# A nanobody against a Flavobacteriaceae alpha/beta hydrolase

This site on an alpha/beta hydrolase from Flavobacteriaceae mixes greasy leucine, valine and phenylalanine side chains with polar glutamines, serines and backbone groups. A binder has to cover the nonpolar surface without leaving buried polar atoms short of hydrogen bonds. All structures and binding outcomes here come from computation, and none has been measured.

Target sequence, possibly a single domain: MQLTIQKSKSLLSLIFLFLTFQVVAQDQNLTGSWEGTLTTQGVELPVIFNISKAEGGYSSTMDSPAQGATGIPMDETKVSGNEITILFQQSGIKYVAKLEGDKLQGTFYQAGLELPLKMTKVDK

Starting nanobody: QVQLQESGGGLVQAGGSLRLSCAVSGIVSAILGMYWYRQAPGKQRELVAIININGSTDYADSAKGRFTISRDNTKNTVYLQMDNLKPEDTAVYYCNAMGLVGEYWGQGTQVTVSS

The predicted pose of the binder on its target:
């Protein structure tokens, strides 16, 4: 009786750990710091999106190294399958990208500007 | 730090032309778009013209066919050529620069169009 109860609790704990491990692994594919460079007309502008898990989904911040700005909160970070959409209404920014392998392949939008933006995750 | 300085405003008769200039200094590489706005007395500030870093342009309906925005990359200067001016074009004209985070404004230049 006592030994059987202990084994049941251990099996239930292993099942819960397995389920939480799978959720954490999915979040790690998109969470982290993603860096890329907007390039046009000989100009290169670095941009960083820092993506994290939040209540009910994802949140993100943006860094603009050229402006000396870090940790700017984005208004929306929406994930659907392998697609991410990031919105920053104050600057009229939208980023739409797909996770393909270890890269985000997407398009940056601002006030009629459309530029390709590929991003890679920084190991930190 | 980006600084914007407008010039070229003044008094002109209806049907005439003016060219506004916006000199840009500081960290110019941080700018993704340049804008001209205007504000007439008692009115809200309104967008007039856009030029993005990729060279694309757009205009408010009131400016189309009469105003032209352009850029001289060697002088870091953006222009607004205003042709066939009308009294309703009378306003303070503002240059604006947009980066990834926030925007920068000039002090404005007065344009007055007499009938």
């Amino acid at each position: 009786m006592q030994l059987t109860i202990q084994k049941s609790k251990s099996l239930l704990s292993l099942i819960f750990l397995f389920l939480t491990f799978q959720v954490v692994a999915q979040d790690q594919n998109l969470t982290g710091s993603w860096e890329g460079t907007l390039t046009t007309q000989g100009v290169e502008l670095p941009v960083i999106f820092n993506i994290s898990k939040a209540e009910g989904g994802y949140s993100s911040t943006m860094d603009s190294p050229a402006q000396g700005a870090t940790g700017i909160p984005m208004d929306e970070t929406k994930v659907s399958g392998n697609e991410i959409t990031i919105l920053f209404q104050q600057s009229g920014i939208k980023y739409v990208a797909k996770l393909e392998g270890d890269k985000l392949q997407g398009t940056f939008y601002q006030a009629g500007l459309e530029l390709p933006l590929k991003m890679t995750k920084v190991d930190k | 730090q980006v600084q914007l300085q407008e010039s070229g405003g003044g008094l002109v008769q209806a049907g005439g032309s003016l060219r506004l200039s916006c000199a840009v200094s500081g960290i110019v590489s941080a700018i993704l778009g340049m804008y001209w706005y205007r504000q007439a007395p008692g009115k809200q500030r309104e967008l007039v013209a856009i030029i993005n870093i990729n060279g694309s342009t757009d205009y408010a309906d009131s400016a189309k066919g009469r105003f032209t925005i352009s850029r001289d990359n060697t002088k870091n200067t953006v222009y607004l050529q205003m042709d066939n001016l009308k009294p309703e074009d009378t306003a303070v004209y503002y240059c604006n620069a947009m980066g990834l985070v926030g925007e920068y404004w000039g002090q404005g230049t007065q344009v007055t169009v007499s009938s």

Numbering is sequential along each chain and follows no antibody scheme. Replacements are always in the binder, and target residues are marked as such. Each mutant is built on and compared with the current lead, initially the starting nanobody.

## S to H at position 29, L to T at position 100

This mutant is strongly disfavored by the calculation, which finds no reliable complex. In CDR1, S29 only grazes the target, whereas L100 in CDR3 lies against target L45, V47, M62, S64 and F108. Shorter, polar threonine probably suits that greasy patch poorly, though histidine may share the blame.

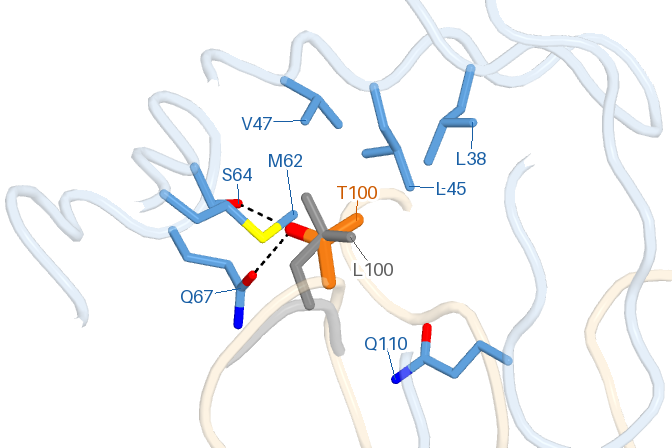
L to T at position 100 near target L45, V47 and M62, with the old side chain gray, the new one orange and target residues blue. Throughout, dashed lines are the polar contacts of just the one model drawn; the text goes by what most predictions agree on, which may be fewer bonds.

## L to Y at position 32, V to L at position 101

Predicted binding is greatly reduced, with no dependable pose. The lead's L32 touches target L45, F108, Q110 and L113, while V101 meets target I72 and hydrogen-bonds through its backbone to target Q67. Either larger side chain could crowd its surroundings.

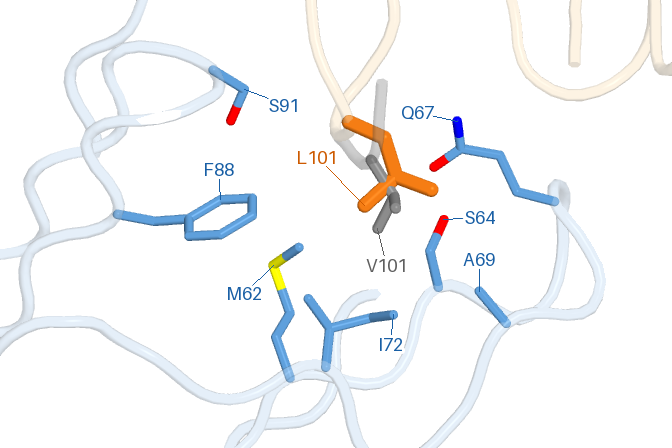
V to L at position 101, with target M62, Q67, I72 and F88.

## Y to K at position 35, G to D at position 102

The pair is predicted to impair binding severely, leaving the binder's placement uncertain. Y35 only brushes target A111, and the G102 backbone hydrogen-bonds to target S91. Both replacements add charge, and losing glycine may also restrict the shape of CDR3.

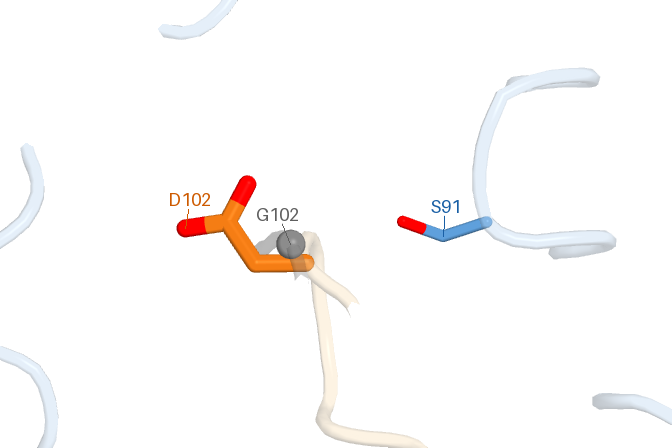
G to D at position 102 beside target S91.

## V to I at position 28, N to L at position 54, G to V at position 99, V to I at position 101

Together these are expected to reduce affinity. Position 28 stays clear of the target. V99 adds contact with target Q67, and I101 with target M62 and F88. However, L54 trades a backbone hydrogen bond to target Q41 for contact with target L115. The binder's L32, I53 and Y104 also lose their links to target F108, V43 and Q67, respectively, so the losses may outweigh the added packing.

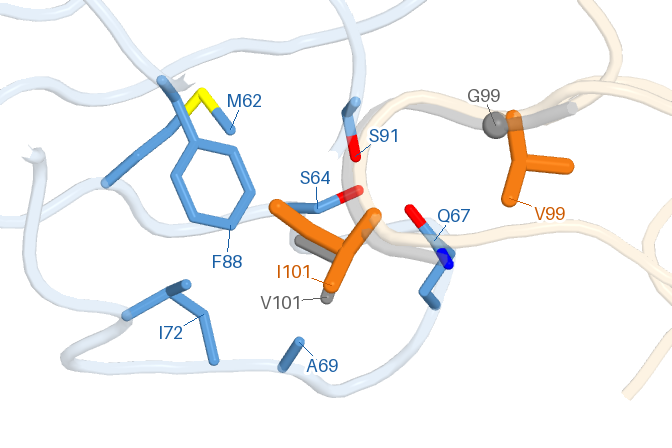
V to I at position 101 and G to V at position 99, with target M62, Q67, I72 and F88.

## L to P at position 32, N to G at position 54

By the model, this mutant is less likely to bind. P32 keeps target L45 and Q110 but loses F108 and L113. G54 retains the backbone bond to target Q41 but also leaves L113. Reduced nonpolar coverage is a plausible cause.

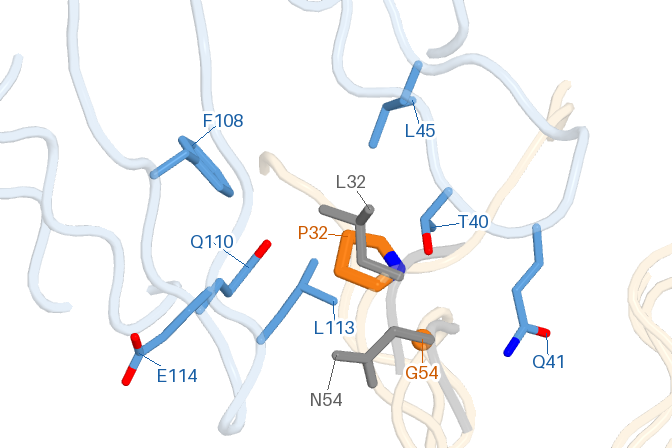
L to P at position 32 and N to G at position 54, with target Q41, L45, F108 and L113.

## I to M at position 53, N to L at position 54, S to G at position 56, L to P at position 100

The calculation disfavors this combination. In CDR2, M53 keeps isoleucine's partners, L54 exchanges the bond to target Q41 for packing there and on target T40, and G56 gives up a marginal contact. P100 touches only target Q67, losing leucine's nonpolar contacts and backbone bonds. That looks like the main cost, although V101 now reaches target M62 and S64.

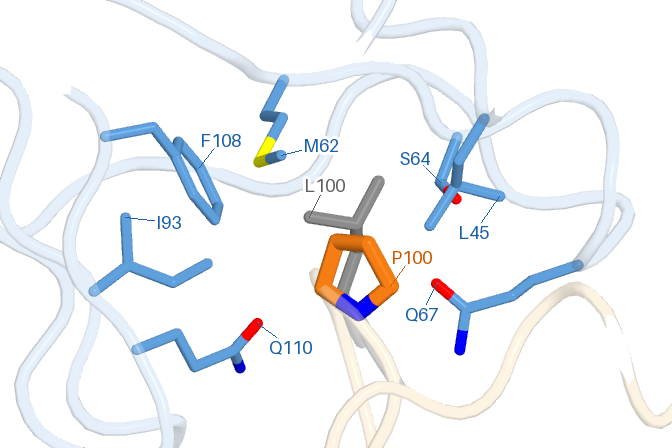
L to P at position 100, with target L45, M62, Q67 and F108.

## I to S at position 53, G to Y at position 99, G to E at position 102, Y to A at position 104

Predicted binding falls sharply, and no trustworthy complex emerges. In the lead, I53 rests on target T40, V43 and L113, while G99, G102 and Y104 hydrogen-bond to target Q110, S91 and Q67, respectively. With so much disturbed, no single cause can be assigned.

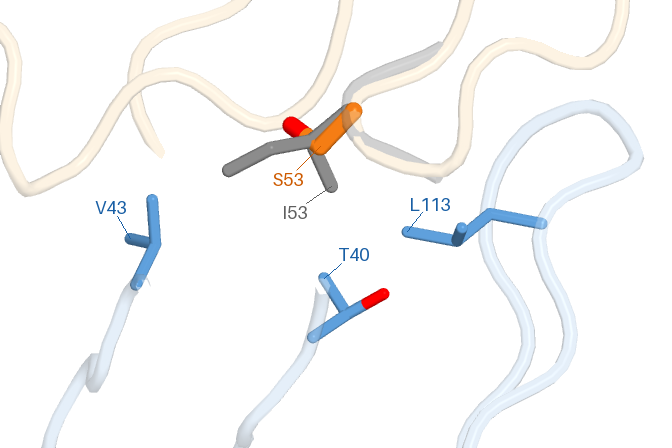
I to S at position 53, laid onto the earlier design's pose, with target T40, V43 and L113.

## A to Y at position 30, I to W at position 53

This mutant is far less likely to bind, by the model, and has no settled pose. A30 sits against target Q67 and I53 against target T40, V43 and L113. One or both aromatic rings may be too bulky there.

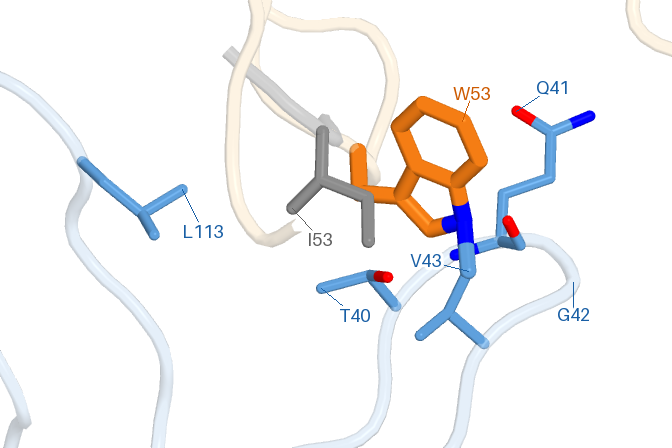
I to W at position 53, with target T40, V43 and L113.

## L to A at position 32, I to P at position 53

These replacements are expected to reduce affinity greatly, again without a reliable pose. They shorten two side chains that share target L113, probably stripping away packing, and proline may also distort CDR2.

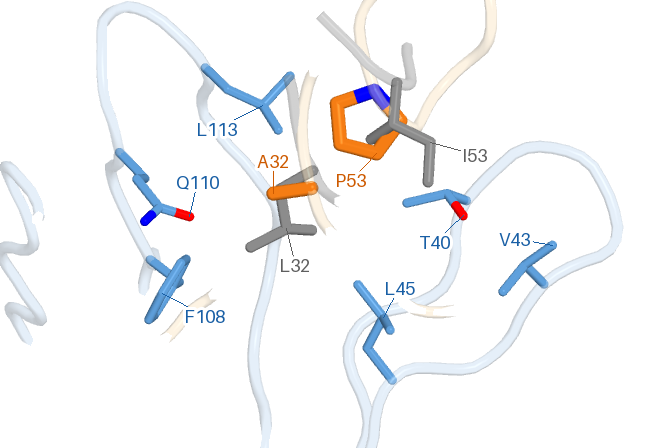
I to P at position 53 and L to A at position 32, with target V43, L45, F108 and L113.

## N to Y at position 52, I to N at position 53

Predicted binding is reduced. Y52 keeps a hydrogen bond to the target A111 backbone and adds packing on target A111 and G112. N53 retains only target T40, while the binder's L32 slips off target F108 and L113. The ring's gains apparently fail to offset these losses.

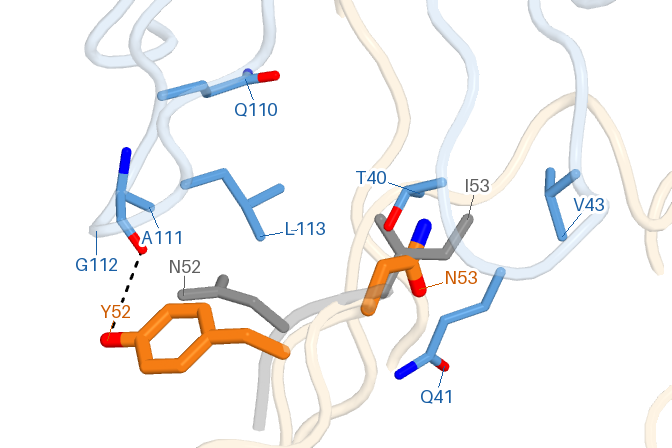
N to Y at position 52 and I to N at position 53, with target T40, V43, A111 and L113.

## N to D at position 54, M to Q at position 98

This pair is predicted to improve binding and becomes the current lead. Q98 keeps methionine's contact with target S91 and adds a hydrogen bond, a sensible match of amide to hydroxyl. D54 loses the bond to target Q41 but touches target T40 as well as L113. The binder's L32 leaves target L113, and G99 loses its bond to target Q110, so contacts explain the gain only partly.

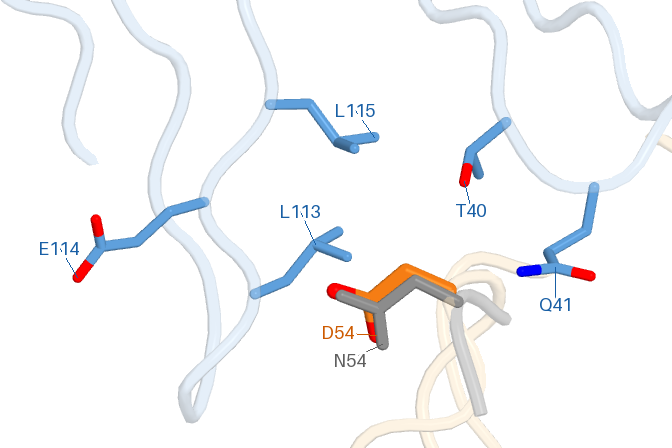
N to D at position 54, with target T40, Q41 and L113.

## A to L at position 30, G to L at position 99

The calculation strongly favors this mutant, and both leucines are carried forward. L30 touches target A66 and Q67, as alanine does in the lead. Where G99 only skims the surface, L99 presses on target Q67 and restores the backbone bond to target Q110. The binder's L32 also regains target L113.

Fuller coverage around target Q67 may explain the gain. It comes despite the loss of the Q98 hydrogen bond and of the contacts from D54 to target T40 and L100 to target M62.

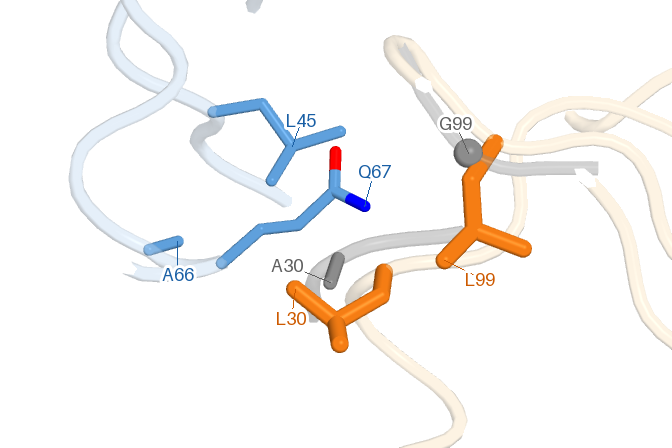
A to L at position 30 and G to L at position 99, with target L45, A66 and Q67.

## S to E at position 29, I to S at position 53, D to L at position 54, V to I at position 101

These four are expected to enhance affinity, and the mutant becomes the current lead. E29 settles against target V43. S53 gives up target V43 and L113 but hydrogen-bonds to target T40, which L54 now covers along with L113. I101 extends from target I72 to the nonpolar M62 and F88.

Nearby, the binder's I50 and N52 gain packing on target A111, L32 loses target F108, and L100 trades target V47 and S64 for M62. S53, L54 and I101 all appear in earlier disfavored mutants, so their value may depend on their neighbours.

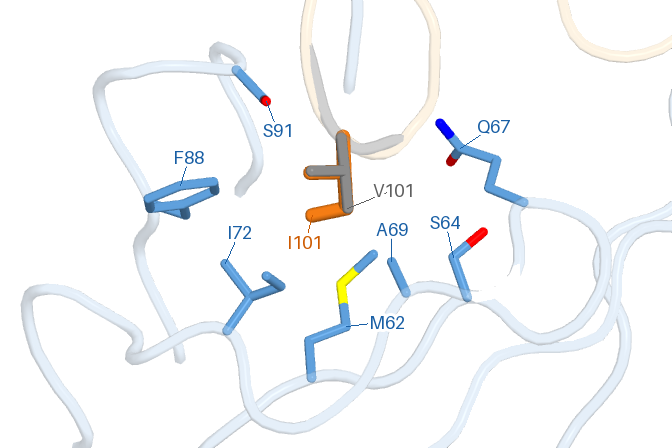
V to I at position 101, with target M62, I72 and F88.

## L to F at position 30, L to Y at position 32

Predicted binding drops steeply, with no credible complex. The lead's L30 meets target A66 and Q67, and L32 meets target L45 and L113. Rigid rings may not fit where leucines do, consistent with the earlier tyrosines at these positions.

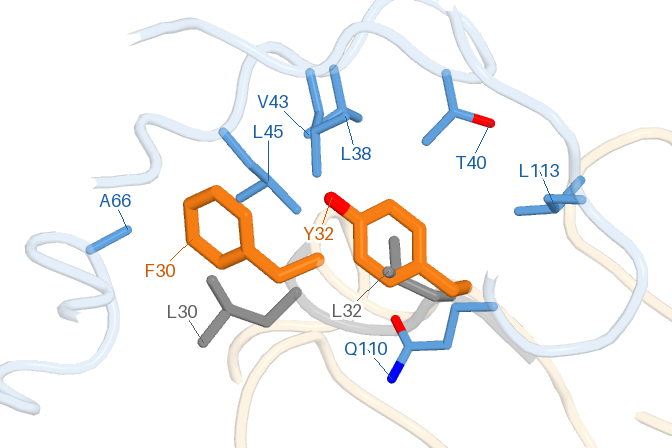
L to Y at position 32 and L to F at position 30, with target L45, A66 and L113.

## S to T at position 53, Q to D at position 98

Binding is predicted to be severely impaired. T53 keeps the hydrogen bond to target T40 and adds a backbone bond to target Q41, but D98 hardly reaches target S91. The binder's G102 loses its bond to that serine, while L54 leaves target T40 and L100 leaves target M62. A short, charged side chain at 98 may unsettle CDR3, though its effect is not isolated.

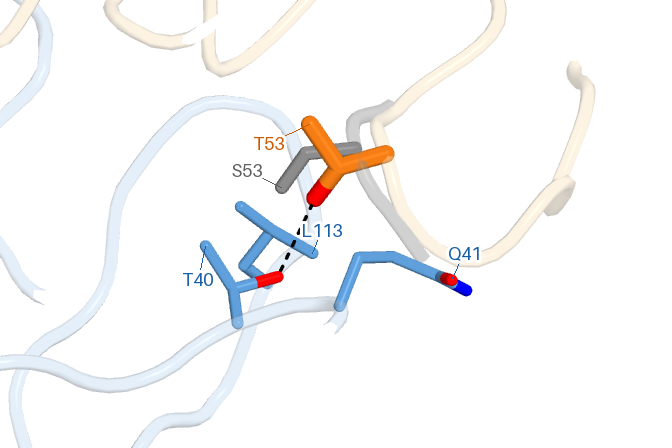
S to T at position 53, with target T40, Q41 and L113.

## N to G at position 52, L to Y at position 99

The model makes this mutant much less likely to bind. G52 loses asparagine's bond to the target A111 backbone, although the binder's Y35 picks one up. Y99 keeps the backbone bond to target Q110 but leaves target Q67. S53 also loses its bond to target T40 and L54 leaves target L113, suggesting that both loops loosen.

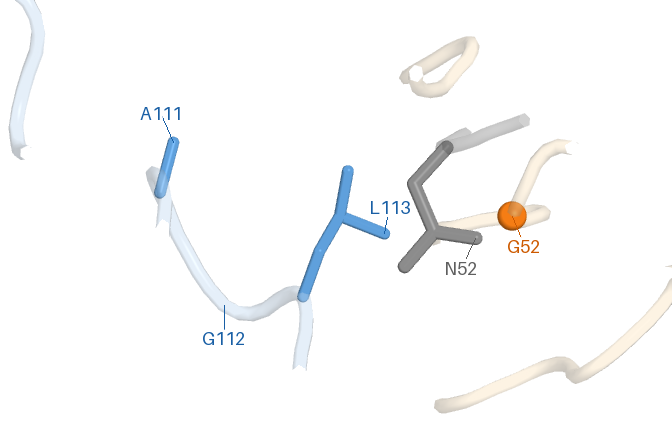
N to G at position 52, with target A111, G112 and L113.

## L to M at position 32, N to Q at position 52, L to I at position 100, G to R at position 102

This set is heavily disfavored by the calculation. M32 loses target L45, and the longer Q52 shifts its hydrogen bond from the target A111 backbone to that of G112. I100 loses the lead's contacts with target L38 and F108, suggesting that branching matters as well as greasiness. Both I100 and R102 lose backbone bonds to target S91, with R102 bonding to the target Q67 backbone instead.

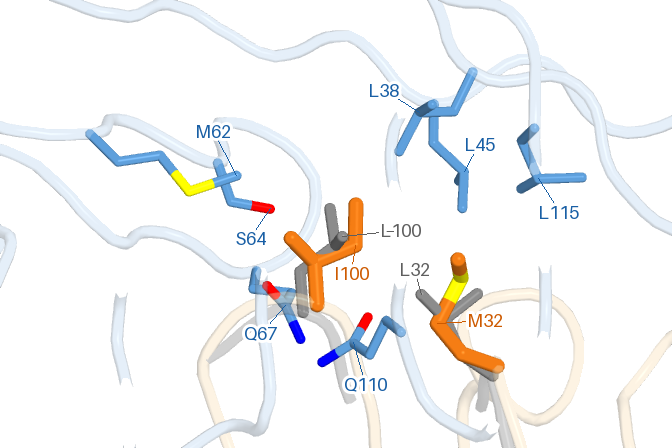
L to I at position 100 and L to M at position 32, with target L38, L45 and M62.

## What the predictions favor at this site

The best design overall carries E29, L30, S53, L54, Q98, L99 and I101. Its modelled interface is confident, and its predicted binding is greatly improved over the start.

Final sequence: QVQLQESGGGLVQAGGSLRLSCAVSGIVELILGMYWYRQAPGKQRELVAIINSLGSTDYADSAKGRFTISRDNTKNTVYLQMDNLKPEDTAVYYCNAQLLIGEYWGQGTQVTVSS

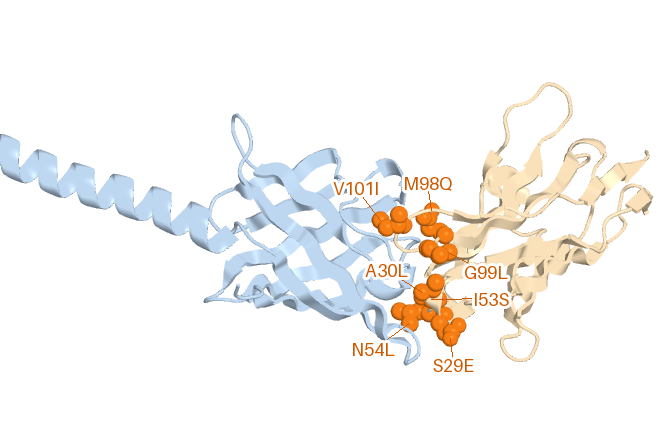
The whole final complex, with the target pale blue, the binder pale orange and side chains that differ from the start as orange spheres.

The predictions favor an aliphatic core. The binder's L100 covers target L38, L45, M62 and F108, I101 meets target M62, I72 and F88, and L32 spans target L45 and L113. Leucines at 30 and 99, both touching target Q67, together bring the largest predicted gain.

Around this core, they favor compact polar side chains: N52 bonding to the target A111 backbone and S53 to target T40, with L54 covering target T40 and L113. Neutral Q98 lies against target S91. The binder's backbone from 99 to 102 supplies hydrogen bonds to target Q67, S91 and Q110.

The calculations argue against aromatic rings at 30, 32 and 99, charge at 102, aspartate at 98, and replacing L32, N52 or L100. Every mutant combines replacements, so these preferences for individual positions remain inferences.